The target is the arsenical resistance operon trans-acting repressor ArsD, from Bacillales.

Target sequence: MRKIEIFDPAMCCPTGICGPSIDPELIRISIAVNNLKNKGIDIVRYNLGNEPDAFVANEIIRKLLTEKGPDVLPVVLVDGEVIKEKGYPTNAELAELTGMTEEELSQKPKVRLSLNVKK

Starting minibinder sequence: NHHHSSSLSDADEEEKIELINFLILLIRILTEHIKEIAAQSSSDAAKREIRRTKRRIRRLKRRLRKLIAQ

Computed backbone of the complex, before any changes:
């Protein structure tokens, strides 16, 4: 089973909803990652503002940030290899990596009106 | 290269310098993030994010000081 790591830029939450504007791409990737985790896929996101130690611990991420600056984020690693810079994986890319269908990846949370994961 | 990592390893010293420089870079990036949040909002959510980010910067500064002291 492959390990997928997504290194996010500094932001207040994974969906960006708490920020000044709503980015549909952040909502899409948040839904996809949640669906992958629910299926037991080894996927994790690290937020630079919340988990800077994960960035310090990863030599490839250190080199990318040092060479290219924070605009290189997000960065996607699969089994420690960079597969994407400056973007999140698409649902087609995630399907290819994990064996899930795009329909499964886009499946909305059970609480369909608010996207809050639980009470 | 000699067998004594603490006094003779050029690779270990180079990695230490790289880590020092990276911690400095992260502190700068997070400090700029605080300025951006503050410029965009004075909400309670923005204030919480600023406080959280300040705590992370303080941790990074402690780690930086320890690394320099080695």
């Amino acid at each position: 089973m492959r390990k997928i790591e997504i290194f996010d830029p500094a932001m207040c939450c994974p969906t960006g909803i708490c920020g000044p504007s709503i980015d549909p791409e952040l909502i899409r990737i948040s839904i996809a990652v949640n669906n992958l985790k629910n299926k037991g896929i080894d996927i994790v996101r690290y937020n630079l503002g919340n988990e800077p130690d994960a960035f310090v611990a990863n030599e490839i991420i250190r080199k990318l940030l040092t060479e290219k600056g924070p605009d290189v984020l997000p960065v996607v690693l699969v089994d420690g290899e960079v597969i994407k810079e400056k973007g999140y994986p698409t649902n087609a890319e995630l399907a290819e990596l994990t064996g899930m269908t795009e329909e499964e990846l886009s499946q909305k949370p059970k609480v369909r009106l608010s996207l809050n994961v639980k009470k | 290269n000699h067998h004594h990592s603490s006094s003779l390893s050029d690779a270990d010293e180079e990695e230490k310098i790289e880590l020092i420089n990276f911690l400095i870079l992260l502190i700068r990036i997070l400090t700029e993030h605080i300025k951006e949040i503050a410029a965009q909002s004075s909400s309670d959510a923005a204030k919480r994010e600023i406080r959280r980010t300040k705590r992370r910067i303080r941790r990074l500064k402690r780690r930086l000081r320890k690394l320099i002291a080695q």

Every structure and binding verdict here comes from prediction, not measurement.

Is the design with tyrosine in place of the binder's His33 a stronger binder than the starting design?

Yes, it is predicted to be stronger. His33 rests against the target's Ala10. Tyrosine keeps that contact, reaches the target's Met11 and hydrogen-bonds to the backbone of its Cys12, so the longer, hydroxyl-tipped side chain seems to suit this loop. Elsewhere, the binder's Glu15 gains a salt bridge to the target's Arg62. This design becomes the reference, the basis for further replacements and comparisons.

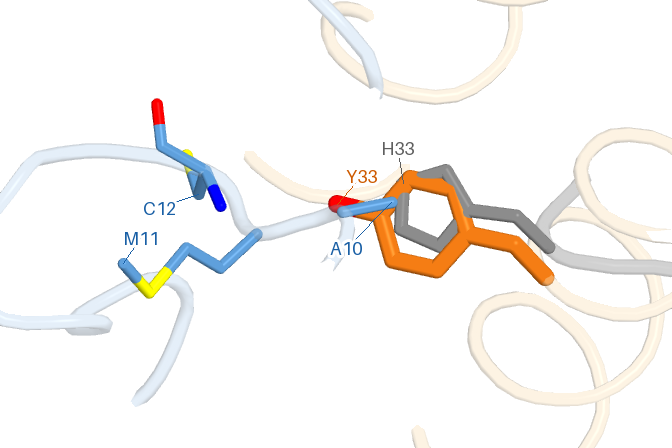
Tyrosine (orange) in place of His33 (gray), with the target's Ala10, Met11 and Cys12 in blue. Throughout, dashed lines are the polar contacts of just the one model drawn; some don't hold up in repeat predictions, and the text doesn't count them.

Would tryptophan in place of Phe22, with threonine in place of Arg52, strengthen the binder's grip?

No, the predicted grip is far weaker. In the reference, Phe22 nestles among the target's Phe55, Val56, Arg62 and Leu65, while Arg52 hydrogen-bonds to the target's Asn50. The new design cannot be placed reliably on the target. Tryptophan may be too bulky, but the two replacements cannot be judged separately here.

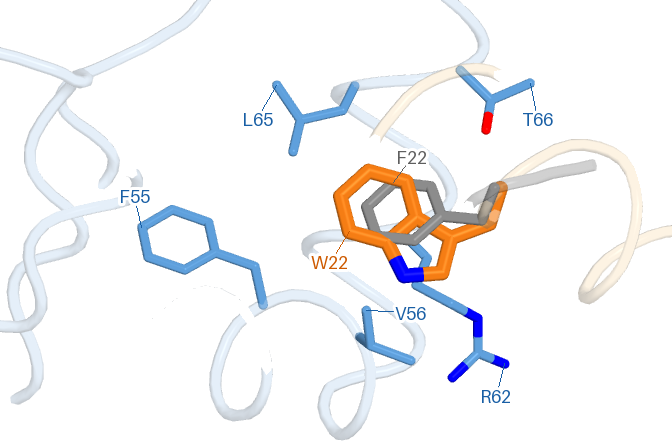
Tryptophan in place of Phe22, with the target's Phe55, Val56, Arg62 and Leu65.

Would histidine in place of Leu19 hurt how the binder sticks?

Yes, it is predicted to hurt. Leu19, on the binder's first helix, lies against the target's Arg62. Histidine keeps that contact and adds a hydrogen bond, while the binder's Glu15 loses its salt bridge. A compact, nonpolar side chain may suit the arginine's hydrocarbon stem better than a polar ring does.

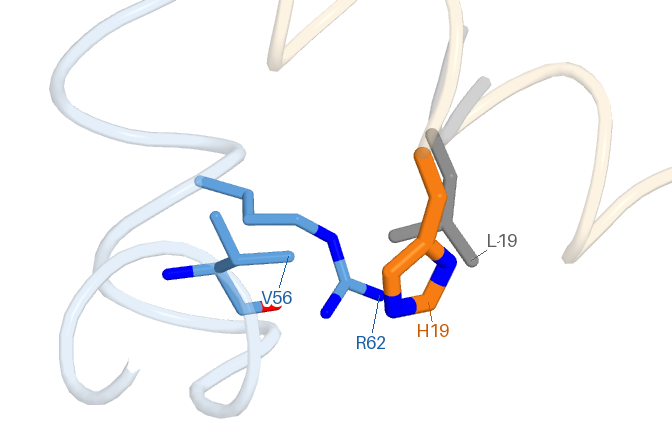
Histidine in place of Leu19, with the target's Val56 and Arg62.

True or false: with histidine in place of Leu25 and tryptophan in place of Arg63, the binder holds less tightly than the reference.

True, it is predicted to hold far less tightly. In the reference, Leu25 meets the target's Leu65, and Arg63 forms a salt bridge with the target's Asp53 while leaning on its Val56. No dependable bound structure emerges. Disturbing either the leucine pairing or the charge pairing could contribute.

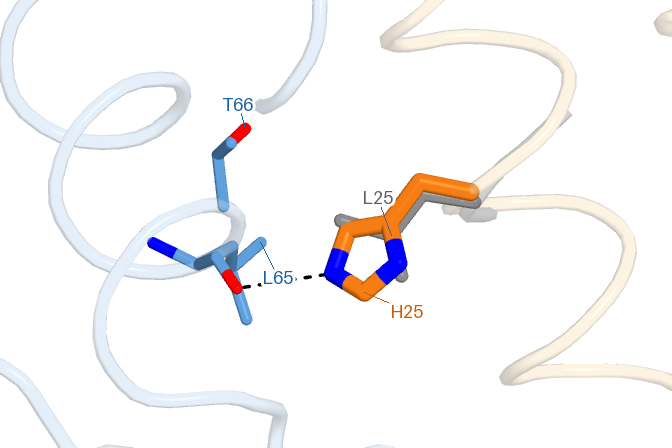
Histidine in place of Leu25, with the target's Leu65 and Thr66.

Is the binder stronger than the reference with methionine in place of both Ala45 and Arg63?

No, it is predicted to be weaker. Both positions are on the binder's second helix, and position 45 has no lasting target contact before or after. Met63 still touches the target's Val56 but has no charge to pair with its Asp53, which may contribute to the loss.

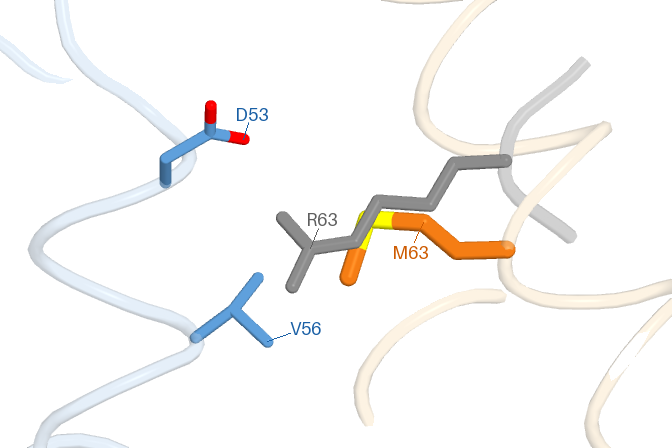
Methionine in place of Arg63, with the target's Asp53 and Val56.

Would methionine in place of Arg63, on its own, strengthen the binder's grip?

No, the modelled grip weakens, so this replacement needs no help from Met45 to do harm. Methionine only grazes the target's Asp53 and Val56, and the binder's Glu15 also loses its salt bridge. A flexible, neutral chain apparently offers too little in exchange for arginine's contacts.

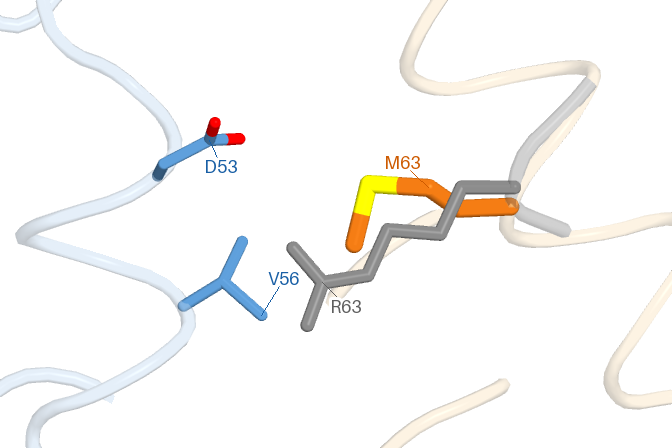
Methionine in place of Arg63, beside the target's Asp53 and Val56.

Would alanine in place of Arg52 hurt how the binder sticks?

No, the prediction shows no real effect. The hydrogen bond from position 52 to the target's Asn50 disappears, and alanine finds no stable partner. The binder's Arg56 now settles against Asn50, which may compensate, or the lost bond may simply be worth little. The reference keeps Arg52.

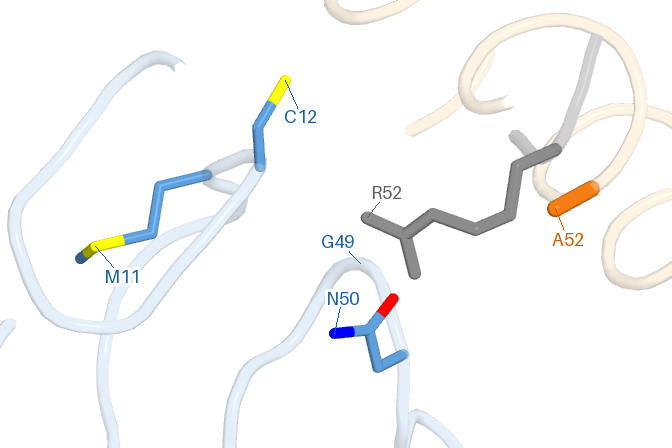
Alanine in place of Arg52, with the target's Met11, Cys12, Gly49 and Asn50.

True or false: with threonine in place of Leu30 and aspartate in place of Arg56, the binder holds less tightly than the reference.

True, predicted binding is much weaker. In the reference, Leu30 contacts the target's Leu48, while Arg56 hydrogen-bonds to the backbone of the target's Asn50 and lies against its Pro52. The new arrangement is too uncertain to read. Threonine offers less nonpolar surface, and aspartate cannot donate arginine's hydrogen bond, so either or both could be responsible.

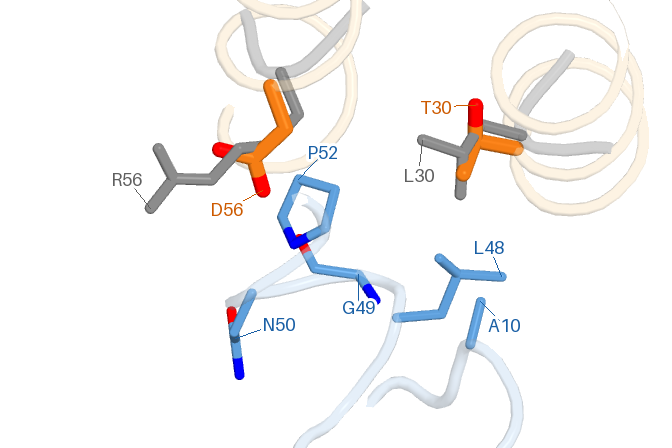
Threonine in place of Leu30 and aspartate in place of Arg56, with the target's Leu48, Asn50 and Pro52.

Is the binder stronger than the reference with tyrosine in place of both Arg52 and Arg63?

No, it is predicted to be about equivalent, and the reference stands. Tyr52 gives up the hydrogen bond to the target's Asn50. Tyr63 loses the salt bridge to the target's Asp53 and only brushes its Val56. The contacts do not explain why nothing suffers, but that bridge is evidently not always required.

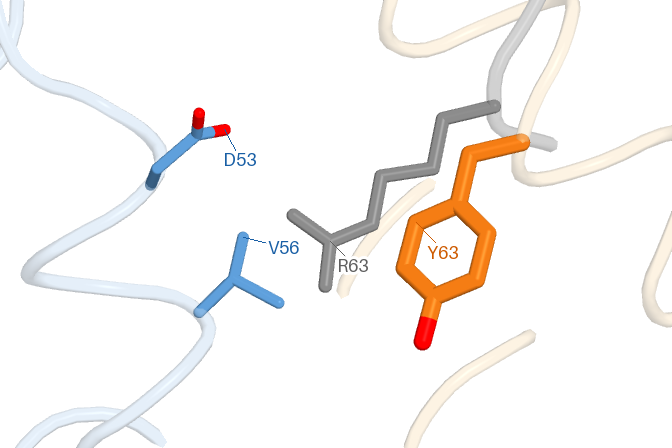
Tyrosine in place of Arg63, with the target's Asp53 and Val56.

Would valine in place of Arg63 strengthen the binder's grip?

No, it is expected to weaken it. Arginine reaches the target's Asp53 and Val56, whereas valine holds on to neither. Valine is short and also a poor helix former. Either trait could matter, though the double-tyrosine design suggests that lost contacts are not the whole explanation.

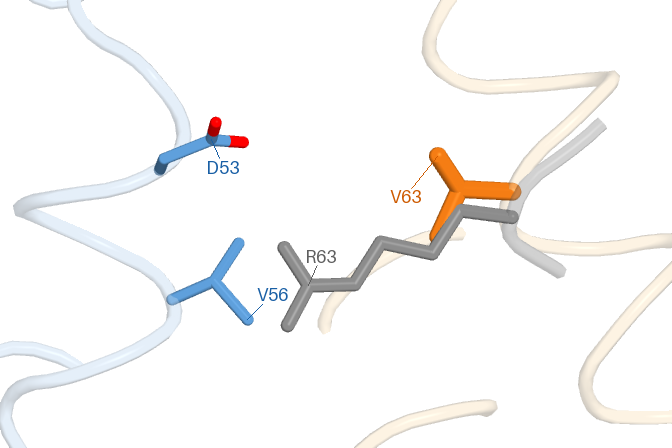
Valine in place of Arg63, with the target's Asp53 and Val56.

Would aspartate in place of Phe22 hurt how the binder sticks?

Yes, it is predicted to hurt badly. Phenylalanine fills the largely nonpolar patch formed by the target's Phe55, Val56, Arg62 and Leu65, and with aspartate no trustworthy complex emerges. A small, charged group probably leaves that space unfilled and is costly to pull out of water.

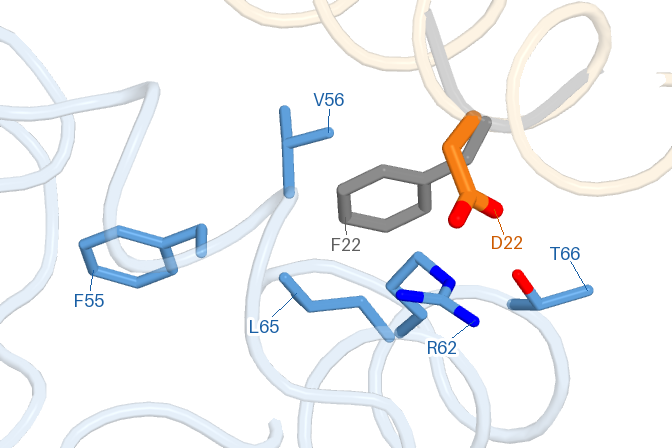
Aspartate in place of Phe22, overlaid on the reference's pose, with the target's Phe55, Val56, Arg62 and Leu65.

True or false: with tryptophan in place of Leu19, the binder holds less tightly than the reference.

True, and the predicted loss is large. Tryptophan keeps leucine's contact with the target's Arg62 and adds one with its Val56. However, the binder's Arg63 comes away from Val56, and its Glu15 loses the salt bridge. The big ring may crowd its neighbours, which fits the preference for leucine over histidine here.

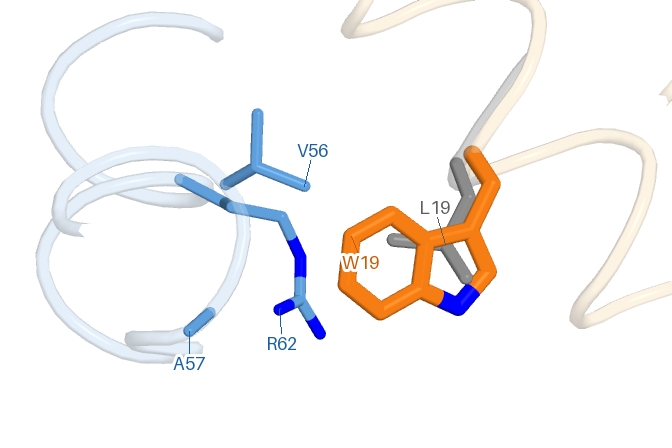
Tryptophan in place of Leu19, with the target's Val56, Ala57 and Arg62.

Is the binder stronger than the reference with aspartate in place of Glu49 and arginine in place of Lys54?

No, it is computed to be weaker. Asp49 touches the target's Cys12 as glutamate does, and position 54 has no settled target contact with either side chain. The binder's Glu15 loses its salt bridge, but it sits on the other helix, and the contacts give no clear cause.

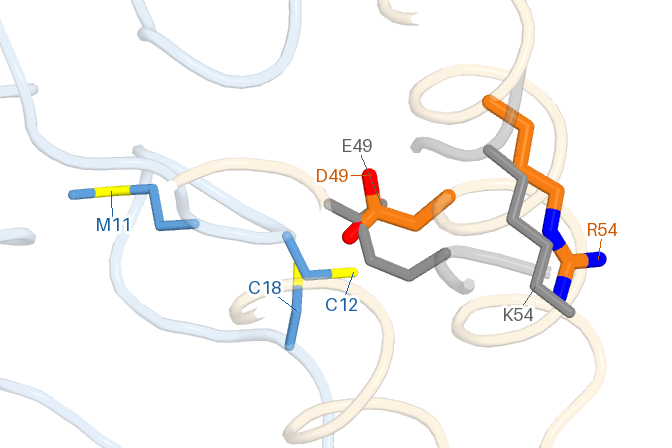
Aspartate in place of Glu49 and arginine in place of Lys54, with the target's Met11, Cys12 and Cys18.

Would leucine in place of Glu15, with tyrosine in place of Phe22, strengthen the binder's grip?

No, the modelled grip is far weaker. In the reference, Glu15 pairs with the target's Arg62, and Phe22 sits in the patch around the target's Phe55 and Leu65. This design finds no convincing position on the target. Leucine cannot form the salt bridge, and tyrosine may push a hydroxyl into nonpolar surroundings, but the share of each replacement is unknown.

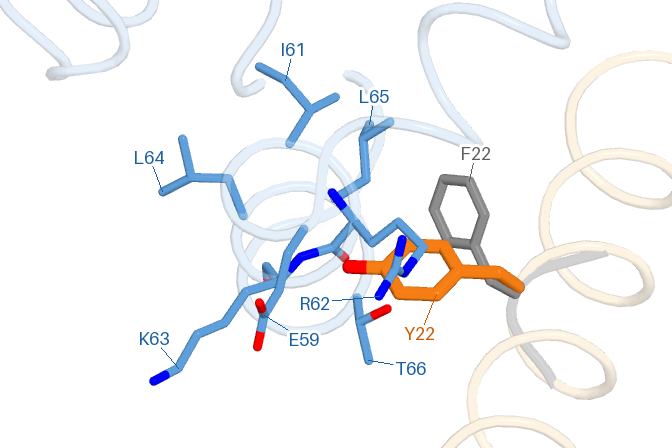
Tyrosine in place of Phe22, overlaid on the reference's pose, with the target's Ile61, Arg62 and Leu65.

Would aspartate in place of Glu49, on its own, hurt how the binder sticks?

Yes, it is predicted to hurt. Aspartate has the same charge but is one carbon shorter, and here it no longer rests reliably on the target's Cys12. Glutamate's length may fit this loop better, although the design combining Asp49 with Arg54 keeps the contact and also fares worse, so merely touching Cys12 seems insufficient.

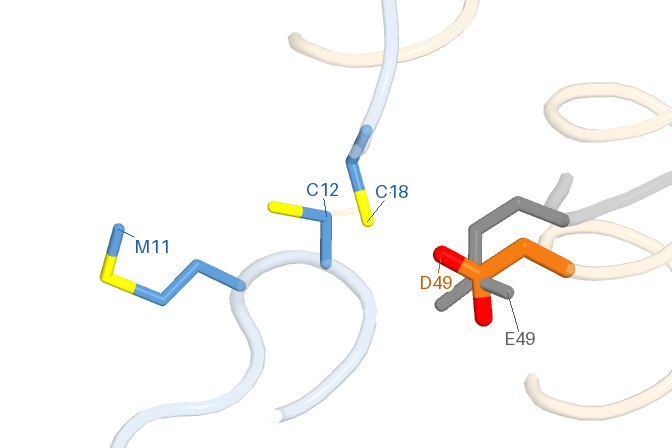
Aspartate in place of Glu49, with the target's Met11, Cys12 and Cys18.

True or false: with histidine in place of Glu15 and lysine in place of Arg52, the binder holds less tightly than the reference.

False, it is predicted to hold more tightly, and this design becomes the reference. Where Glu15 forms a salt bridge with the target's Arg62, histidine only skims that residue. Lys52 keeps arginine's hydrogen bond to the target's Asn50. These contacts do not explain the gain, and neither replacement is tried alone, so the credit belongs to the pair.

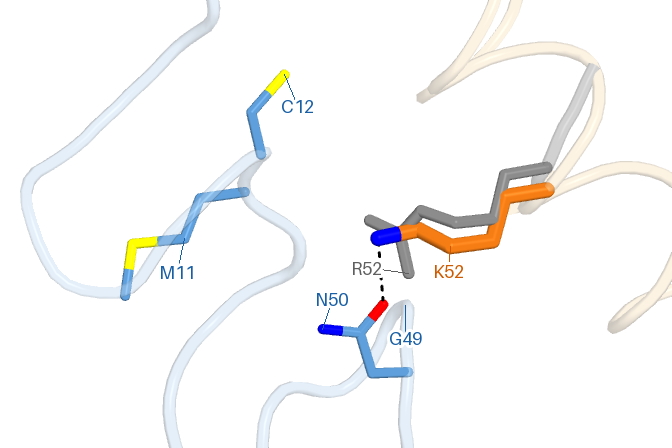
Lysine in place of Arg52, with the target's Met11, Cys12, Gly49 and Asn50.

This last design is the best overall. It carries histidine in place of Glu15, tyrosine in place of His33 and lysine in place of Arg52, and it is predicted to bind far better than the starting design, with a confidently modelled interface.

Final sequence: NHHHSSSLSDADEEHKIELINFLILLIRILTEYIKEIAAQSSSDAAKREIRKTKRRIRRLKRRLRKLIAQ

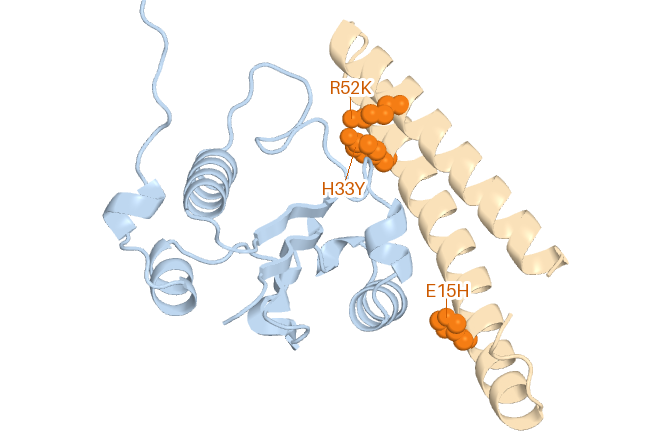
The final complex, with the target in pale blue, the binder in pale orange and the side chains that differ from the start as orange spheres.

The predictions favor a binder whose first helix presents a mostly nonpolar face. Phenylalanine at position 22 sits among the target's Phe55, Val56, Arg62 and Leu65, supported by the binder's Leu19, Leu23, Leu25, Ile29 and Leu30. Tyrosine is favored over histidine at position 33, where it reaches the backbone of the target's Cys12. On the second helix, the predictions favor long polar side chains: Glu49 against the target's Cys12, Arg56 at its Asn50 and Arg63 at its Asp53. Position 52 is tolerant, and the salt bridge from position 15 appears dispensable, with the binder's Glu18 pairing with the target's Arg62 in the final design.

The predictions disfavor aspartate at binder position 22 or 49, histidine or tryptophan at 19, and methionine or valine at 63. Larger rings at 22, polar residues at 25 or 30, aspartate at 56 and tryptophan at 63 also look risky, though each appears only alongside another replacement.